Biochemist: The target is a helix-turn-helix domain protein from Posidoniimonas corsicana: MVAPLIALAAAIAPPPIEPPPFNRKSLAERWGVNERTIDAWIASRKIHAVRLGHQVRISYAEVLRAEAEGIATC

The starting binder is a nanobody: QVQLVESGGGLVRPGGSLRLSCAASGSTSGIDPMGWYRQAPGKQRELVARITRGGSTEYADSVKGRFTISRDNAKNAVYLQMNSLKPEDTAVYYCNALKKGDDTKLYWGQGTQVTVSS

Predicted complex (target, then binder):
């Protein structure tokens, strides 16, 4: 007798403690840099950001990537 | 390239002390500031302490009076003296550094575990 295998669709729920997306100011504060440095990293594509009107948004995933890899010259 | 290597983490009882060290190696000209961050399980990485080459310091409110950051400019090393440790200080501690020059670079160490437990 073979019991049925129920394949659980692994829709992994997102972790409950993900901060809101960062803006220029909040990321600058987190890393101890001025906002101009954040702007320069975005312009040189060392940090990925999206533009929402006049606002810039950096995802938490991108912040984690930069914290794991650092920001250095390509 | 700059490499940051942390050391000095470990297990300590509440009320105990630890001293963390972080040494920068490689192309270390222009490193300023240096600092310590921490990340506890399920929490965001947070600033603990930061120090400039000139000796100006900044501390998180939760560690003021208990932790002292210092640096040795000749060695490009930064230290965190942690006294009166509490279970809430349990985290991975990361050294970071900015390198200024033609552009600004940001470097992180791989982290050292500090566990404060009976």
């Amino acid at each position: 007798m073979v019991a049925p295998l129920i394949a659980l669709a692994a829709a992994i729920a997102p972790p409950p403690i993900e901060p809101p997306p960062f803006n220029r100011k909040s990321l600058a504060e987190r890393w101890g840099v001025n906002e101009r440095t954040i702007d320069a990293w975005i312009a040189s594509r060392k940090i990925h950001a999206v533009r929402l009107g006049h606002q810039v948004r950096i995802s938490y995933a991108e912040v984690l990537r930069a914290e794991a890899e650092g920001i250095a010259t390509c | 390239q700059v490499q940051l290597v942390e050391s000095g983490g470990g297990l300590v009882r509440p009320g105990g002390s630890l001293r963390l060290s972080c040494a920068a190696s490689g192309s270390t000209s222009g490193i300023d500031p240096m600092g310590w961050y921490r990340q506890a399980p399920g929490k965001q990485r947070e600033l603990v302490a930061r120090i400039t080459r000139g000796g100006s310091t900044e501390y998180a409110d939760s560690v003021k009076g208990r932790f002292t950051i210092s640096r040795d400019n000749a060695k490009n090393a930064v230290y965190l003296q942690m006294n009166s440790l509490k279970p809430e200080d349990t985290a991975v501690y990361y050294c970071n550094a900015l390198k200024k020059g033609d552009d600004t670079k940001l470097y992180w160490g791989q982290g050292t575990q500090v566990t404060v437990s009976s």

Where do they meet?

Structural biologist: The target offers Trp31, Trp41 and Glu67 on helices, with Gly32, Val33, Lys46 and Ile71 to Thr73 in loops. The nanobody, numbered sequentially, uses CDR3 and framework residues. All structures and binding effects here are computed, not measured.

Biochemist: Binder Asp103 forms a salt bridge with target Lys46. Is Asp103→Leu likely to strengthen binding?

Structural biologist: No, it is predicted to weaken it. No reliable pose emerges, perhaps because leucine cannot pair with that charge.

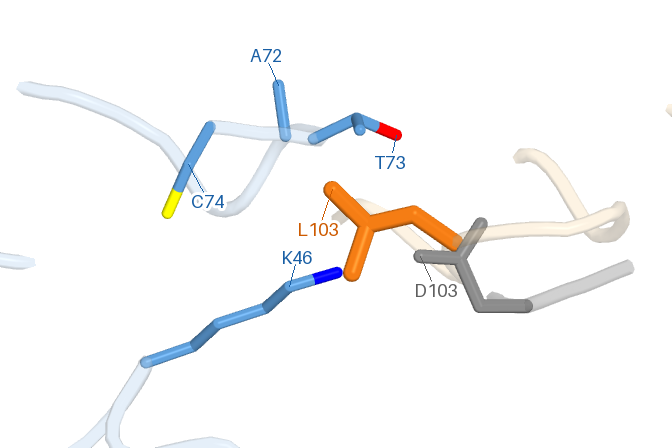
Asp103→Leu overlaid on the earlier pose, with the old side chain gray, the new orange, and target Lys46, Ala72, Thr73 and Cys74 blue. Only one of the repeated predictions is pictured each time, with dashes for its possible hydrogen bonds; some don't hold up in repeat predictions, and the text doesn't count them.

Biochemist: Binder Lys105 rests against target Ala72 and Thr73. Does Lys105→Glu tighten or loosen binding?

Structural biologist: It tightens it greatly in the model. Glutamate keeps both contacts and hydrogen-bonds to target Thr73's backbone and side chain, which probably explains the gain. Binder Gln44 also meets target Tyr60. This becomes the current lead.

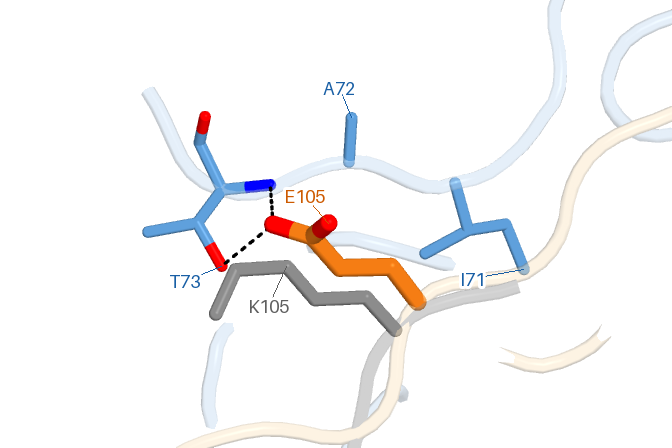
Lys105→Glu beside target Ile71, Ala72 and Thr73.

Biochemist: Leu98, in CDR3, touches target Val33. What does Leu98→Pro do to affinity?

Structural biologist: Predicted affinity falls sharply. Proline keeps that contact, but binder Tyr37 loses a hydrogen bond to target Trp31's backbone, while binder Arg45 gains a backbone bond to target Arg30. Proline may distort the base of CDR3.

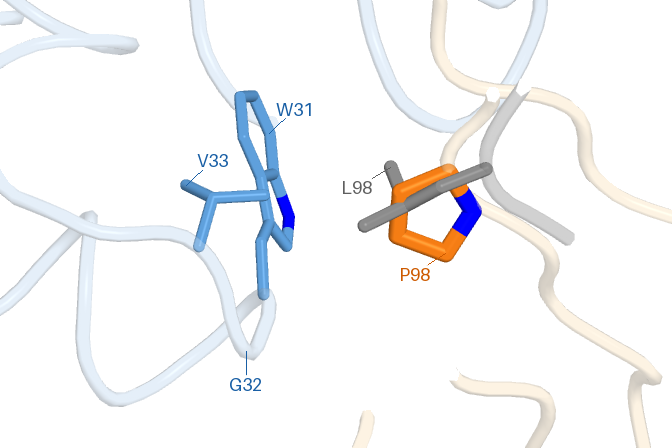
Leu98→Pro beside target Trp31, Gly32 and Val33.

Biochemist: Binder Asp102 has no lasting target contact. Is Asp102→Ser likely to hurt?

Structural biologist: No, predicted binding stays about the same. Serine finds no steady partner either, and the substitution is not kept.

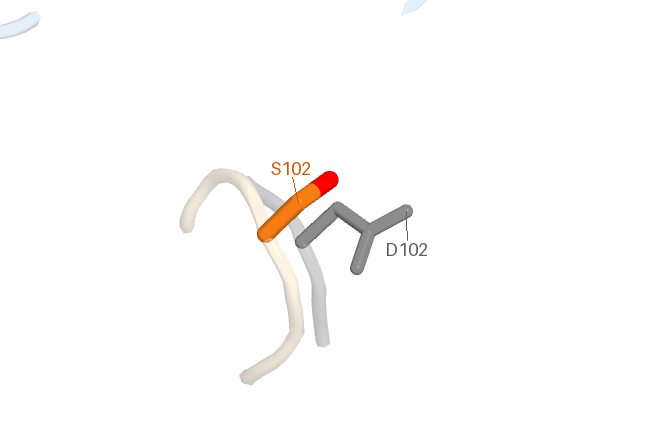
Asp102→Ser, with no target residue near enough to draw.

Biochemist: Arg50, in CDR2, only grazes target Trp31 and Gly32. Does Arg50→Met qualify as an improvement?

Structural biologist: It doesn't; computed binding drops steeply, with no dependable pose. Such faint contacts don't explain the loss.

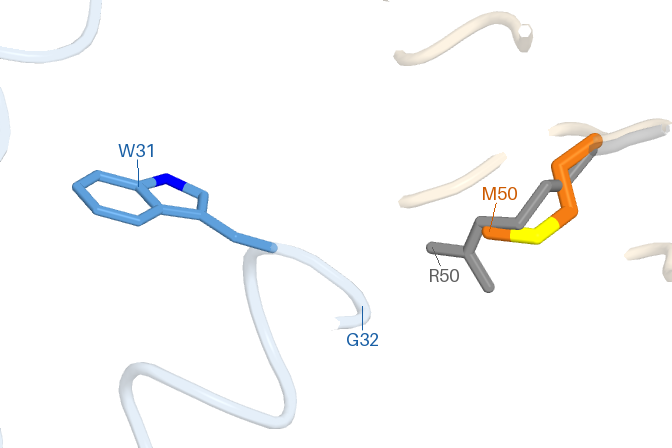
Arg50→Met overlaid on the earlier pose, near target Trp31 and Gly32.

Biochemist: Back at binder Leu98, against target Val33, is Leu98→Met likely to strengthen binding?

Structural biologist: No, binding is expected to be much weaker. Methionine still reaches that valine, so the contacts give no explanation. Leucine's branched shape may fit better.

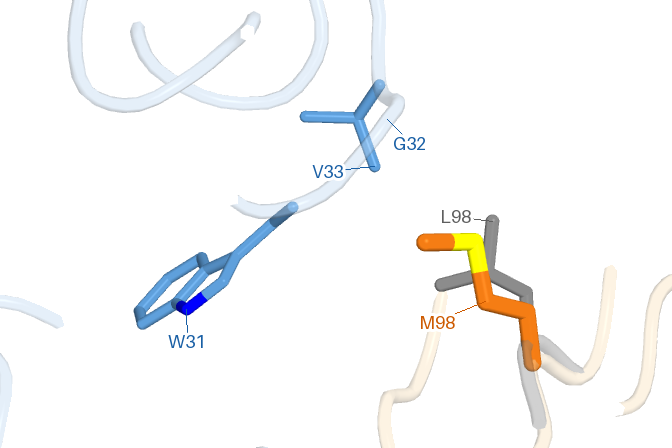
Leu98→Met beside target Trp31, Gly32 and Val33.

Biochemist: Binder Asp103 pairs with target Lys46, while binder Leu106 nestles among target Trp31, Trp41 and Ile71, bonding backbone to backbone with the last. Do Asp103→Gln and Leu106→Arg together tighten or loosen binding?

Structural biologist: They loosen it greatly in the prediction, leaving no credible pose. Losing a salt bridge or putting charge in a hydrophobic patch could be responsible; this trial cannot separate them.

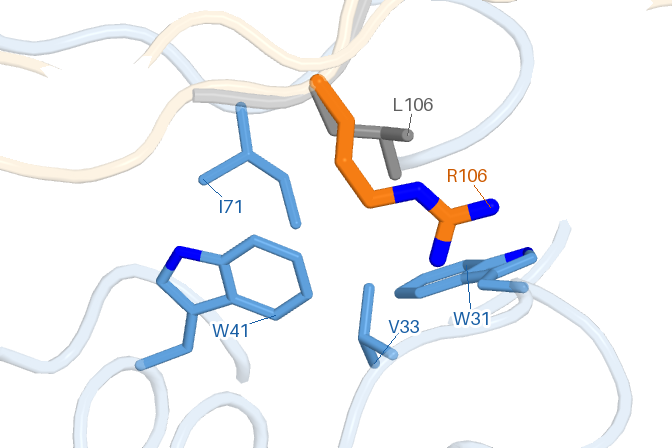
Leu106→Arg overlaid on the earlier pose, near target Trp31, Val33, Trp41 and Ile71.

Biochemist: Binder Thr104 touches target Thr37 and Trp41, and binder Glu105 hydrogen-bonds to target Thr73. What do Thr104→Val and Glu105→Leu do to affinity?

Structural biologist: They lower modelled affinity. Valine keeps target Thr37 and a backbone hydrogen bond to Trp41, but stops packing against that tryptophan. Leucine meets target Ile71 and Ala72 without bonding to Thr73, and binder Arg45 nears the like-charged target Arg30. Either substitution could be at fault.

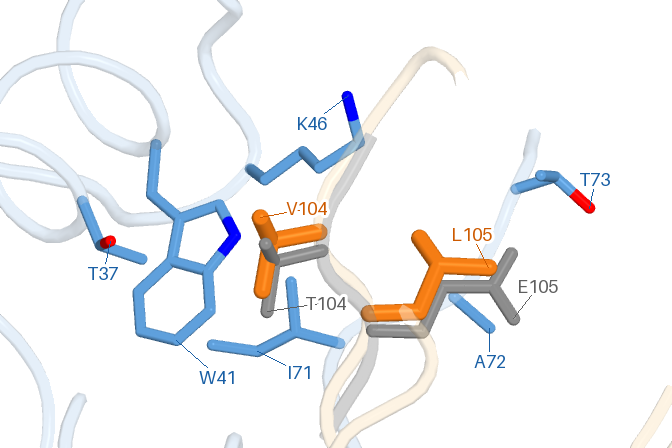
Thr104→Val and Glu105→Leu with target Thr37, Trp41, Lys46 and Ile71 to Thr73.

Biochemist: Binder Glu105 lies along target Ala72 and Thr73. Is Glu105→Pro likely to hurt?

Structural biologist: Yes, the predicted damage is large, and the pose becomes uncertain. Proline removes the carboxylate and may bend the backbone away from the target's loop.

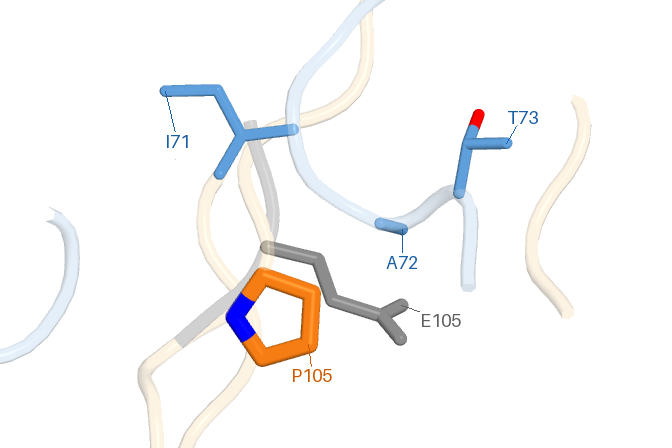
Glu105→Pro beside target Ile71, Ala72 and Thr73.

Biochemist: Leu98→Tyr enlarges the binder side chain touching target Val33. Does it qualify as a gain?

Structural biologist: It doesn't; predicted binding goes down. Tyrosine keeps the contact and adds a hydrogen bond to target Trp31's backbone, but its bulk may cost more than that earns.

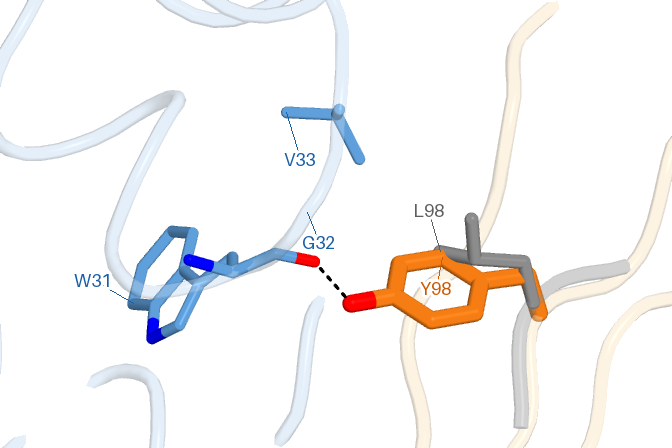
Leu98→Tyr beside target Trp31, Gly32 and Val33.

Biochemist: Binder Leu106 sits among target Trp31, Trp41 and Ile71. Is Leu106→Ile likely to strengthen binding?

Structural biologist: Yes, that is the prediction, and this becomes the current lead. All three contacts and the backbone hydrogen bond persist. With no new contact to credit, I infer that isoleucine's branching suits this hydrophobic patch better.

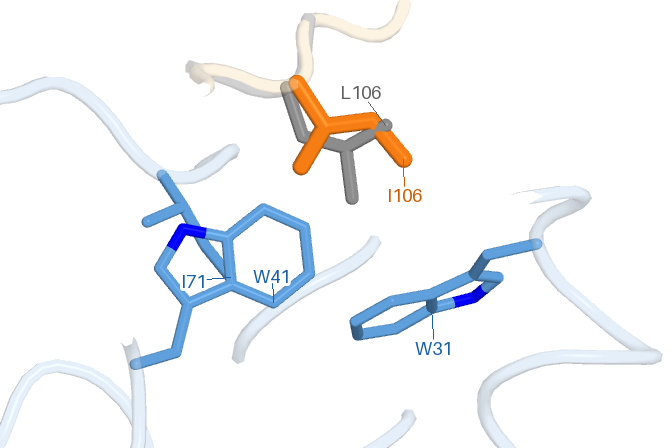
Leu106→Ile beside target Trp31, Trp41 and Ile71.

Biochemist: Binder Arg50 brushes target Trp31 and Gly32. With Arg50→Leu, is binding tightened or loosened?

Structural biologist: Much loosened, the model suggests, with no convincing pose. As with methionine, a hydrophobic replacement fares poorly, so arginine's charge or hydrogen bonding may matter in ways the contacts don't show.

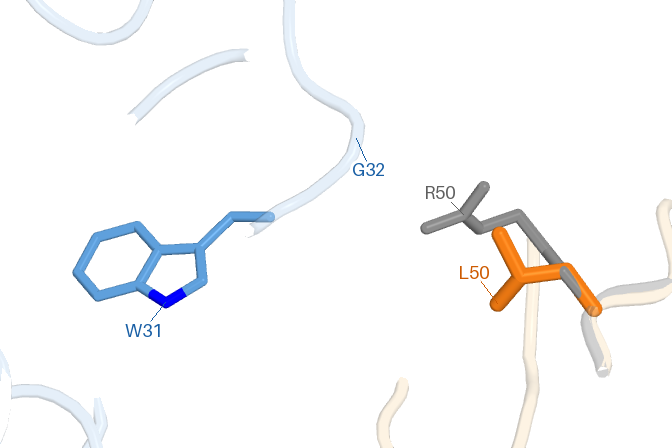
Arg50→Leu overlaid on the earlier pose, near target Trp31 and Gly32.

Biochemist: In the current lead, binder Asp103 leans on target Thr73. What does Asp103→Glu do to affinity?

Structural biologist: Nothing meaningful; computed affinity holds steady, so aspartate stays. Glutamate keeps that contact, hydrogen-bonds to target Ser44 and forms a salt bridge with target Lys46. The cost of ordering and desolvating a longer side chain may cancel those gains.

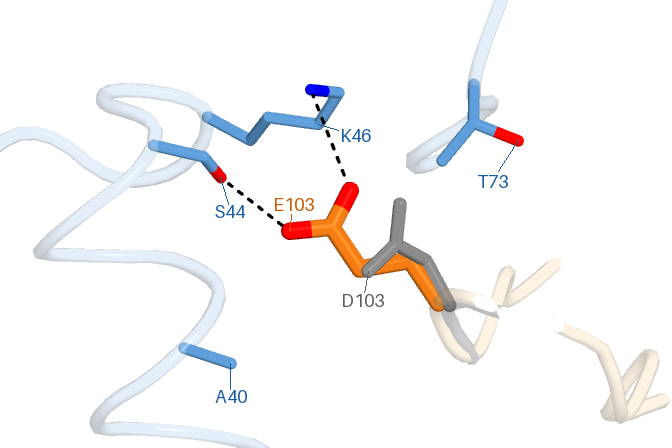
Asp103→Glu beside target Ala40, Ser44, Lys46 and Thr73.

Biochemist: Binder Glu105 hydrogen-bonds to target Thr73. Would the reversal, Glu105→Lys, hurt?

Structural biologist: Yes, severely in the prediction, and no settled pose remains. That supports the idea that the carboxylate matters here as a hydrogen-bond acceptor.

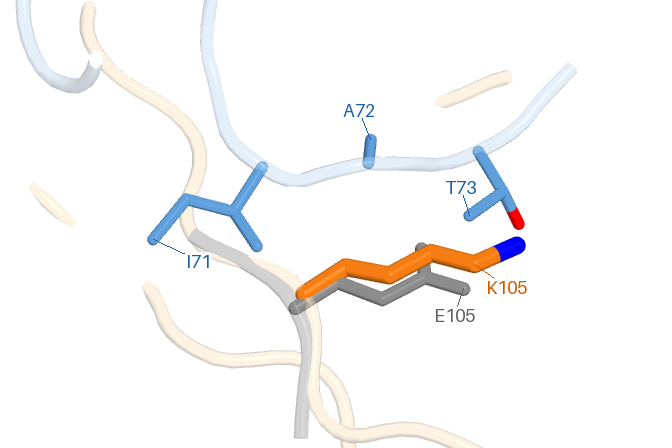
Glu105→Lys beside target Ile71, Ala72 and Thr73.

Biochemist: Binder Thr104 contacts target Thr37 and Trp41. Does Thr104→Ala count as an improvement?

Structural biologist: No; expected binding falls a long way, and the binder cannot be placed reliably. Alanine is probably too small to cover both residues.

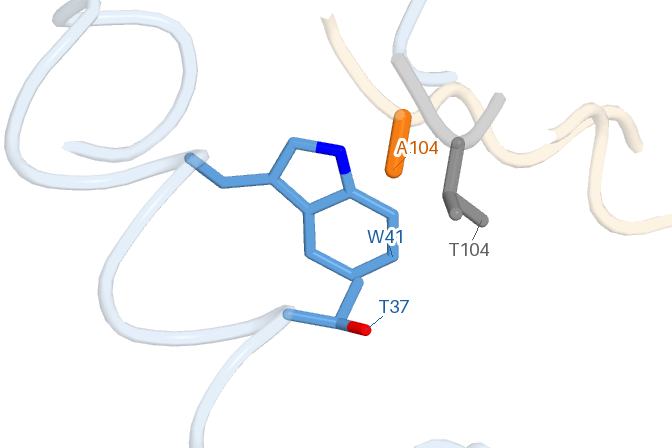
Thr104→Ala beside target Thr37 and Trp41.

Biochemist: Pro33, in CDR1, has no stable target contact, and binder Asp103 touches target Thr73. Are Pro33→Arg and Asp103→Glu together likely to strengthen binding?

Structural biologist: Yes, predicted binding improves, and both enter the current lead. Arginine lies against target Gly32 and hydrogen-bonds to the backbones of target Trp31 and Gly32. Glutamate pairs with target Lys46 and still touches Thr73, although binder Glu105 loses its bond to that threonine's backbone. Since Asp103→Glu alone is neutral, arginine probably drives the gain, though the two may cooperate.

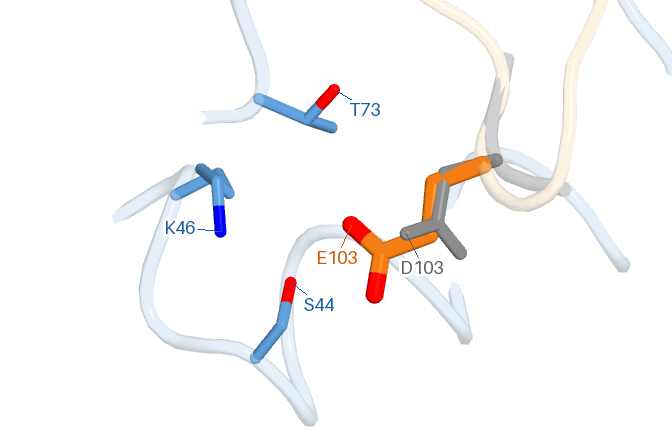
Asp103→Glu beside target Ser44, Lys46 and Thr73.

Biochemist: Binder Leu98 touches target Val33, and binder Tyr107 touches target Ala72. What do Leu98→Gly and Tyr107→Trp do to affinity?

Structural biologist: They lower predicted affinity drastically, leaving no trustworthy pose. Losing leucine's side chain is a plausible cause, given the other trials there, but tryptophan's share is unknown.

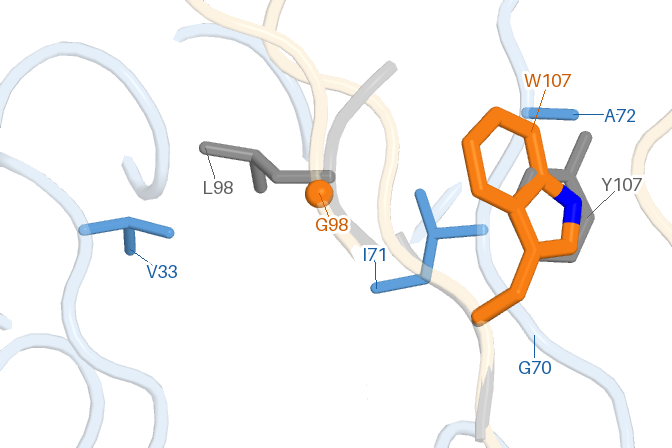
Leu98→Gly and Tyr107→Trp with target Val33, Gly70, Ile71 and Ala72.

Biochemist: Which design is best overall?

Structural biologist: The one carrying Pro33→Arg, Asp103→Glu, Lys105→Glu and Leu106→Ile. Its interface is confidently modelled, and its predicted binding far exceeds the starting design's: QVQLVESGGGLVRPGGSLRLSCAASGSTSGIDRMGWYRQAPGKQRELVARITRGGSTEYADSVKGRFTISRDNAKNAVYLQMNSLKPEDTAVYYCNALKKGDETEIYWGQGTQVTVSS

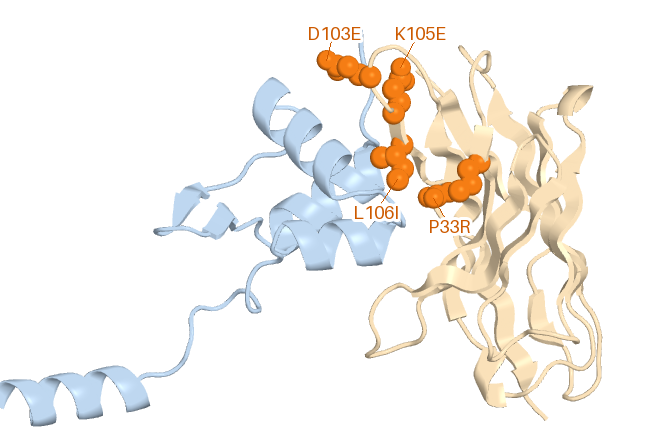
The final complex, with the target pale blue, the binder pale orange and the changed side chains as orange spheres.

Biochemist: So what does this target want from a binder?

Structural biologist: The predictions favor branched hydrophobic side chains at the center: binder Ile106 against target Trp31, Trp41 and Ile71, and binder Leu98 against target Val33. Binder Thr104 covers target Thr37 and Trp41, while the framework's Tyr37, Gln44, Arg45 and Trp108 add contacts that no substitution tests directly.

Around that center, they favor polar partners: binder Glu105 for target Thr73, and probably binder Arg33 for the target backbone at Trp31 and Gly32. Either acidic residue serves at binder position 103, near target Lys46.

In the binder, they argue against leucine at 103, alanine at 104, lysine or proline at 105, and proline, methionine or tyrosine at 98. They also favor keeping Arg50 over a hydrophobic replacement, however little it seems to touch.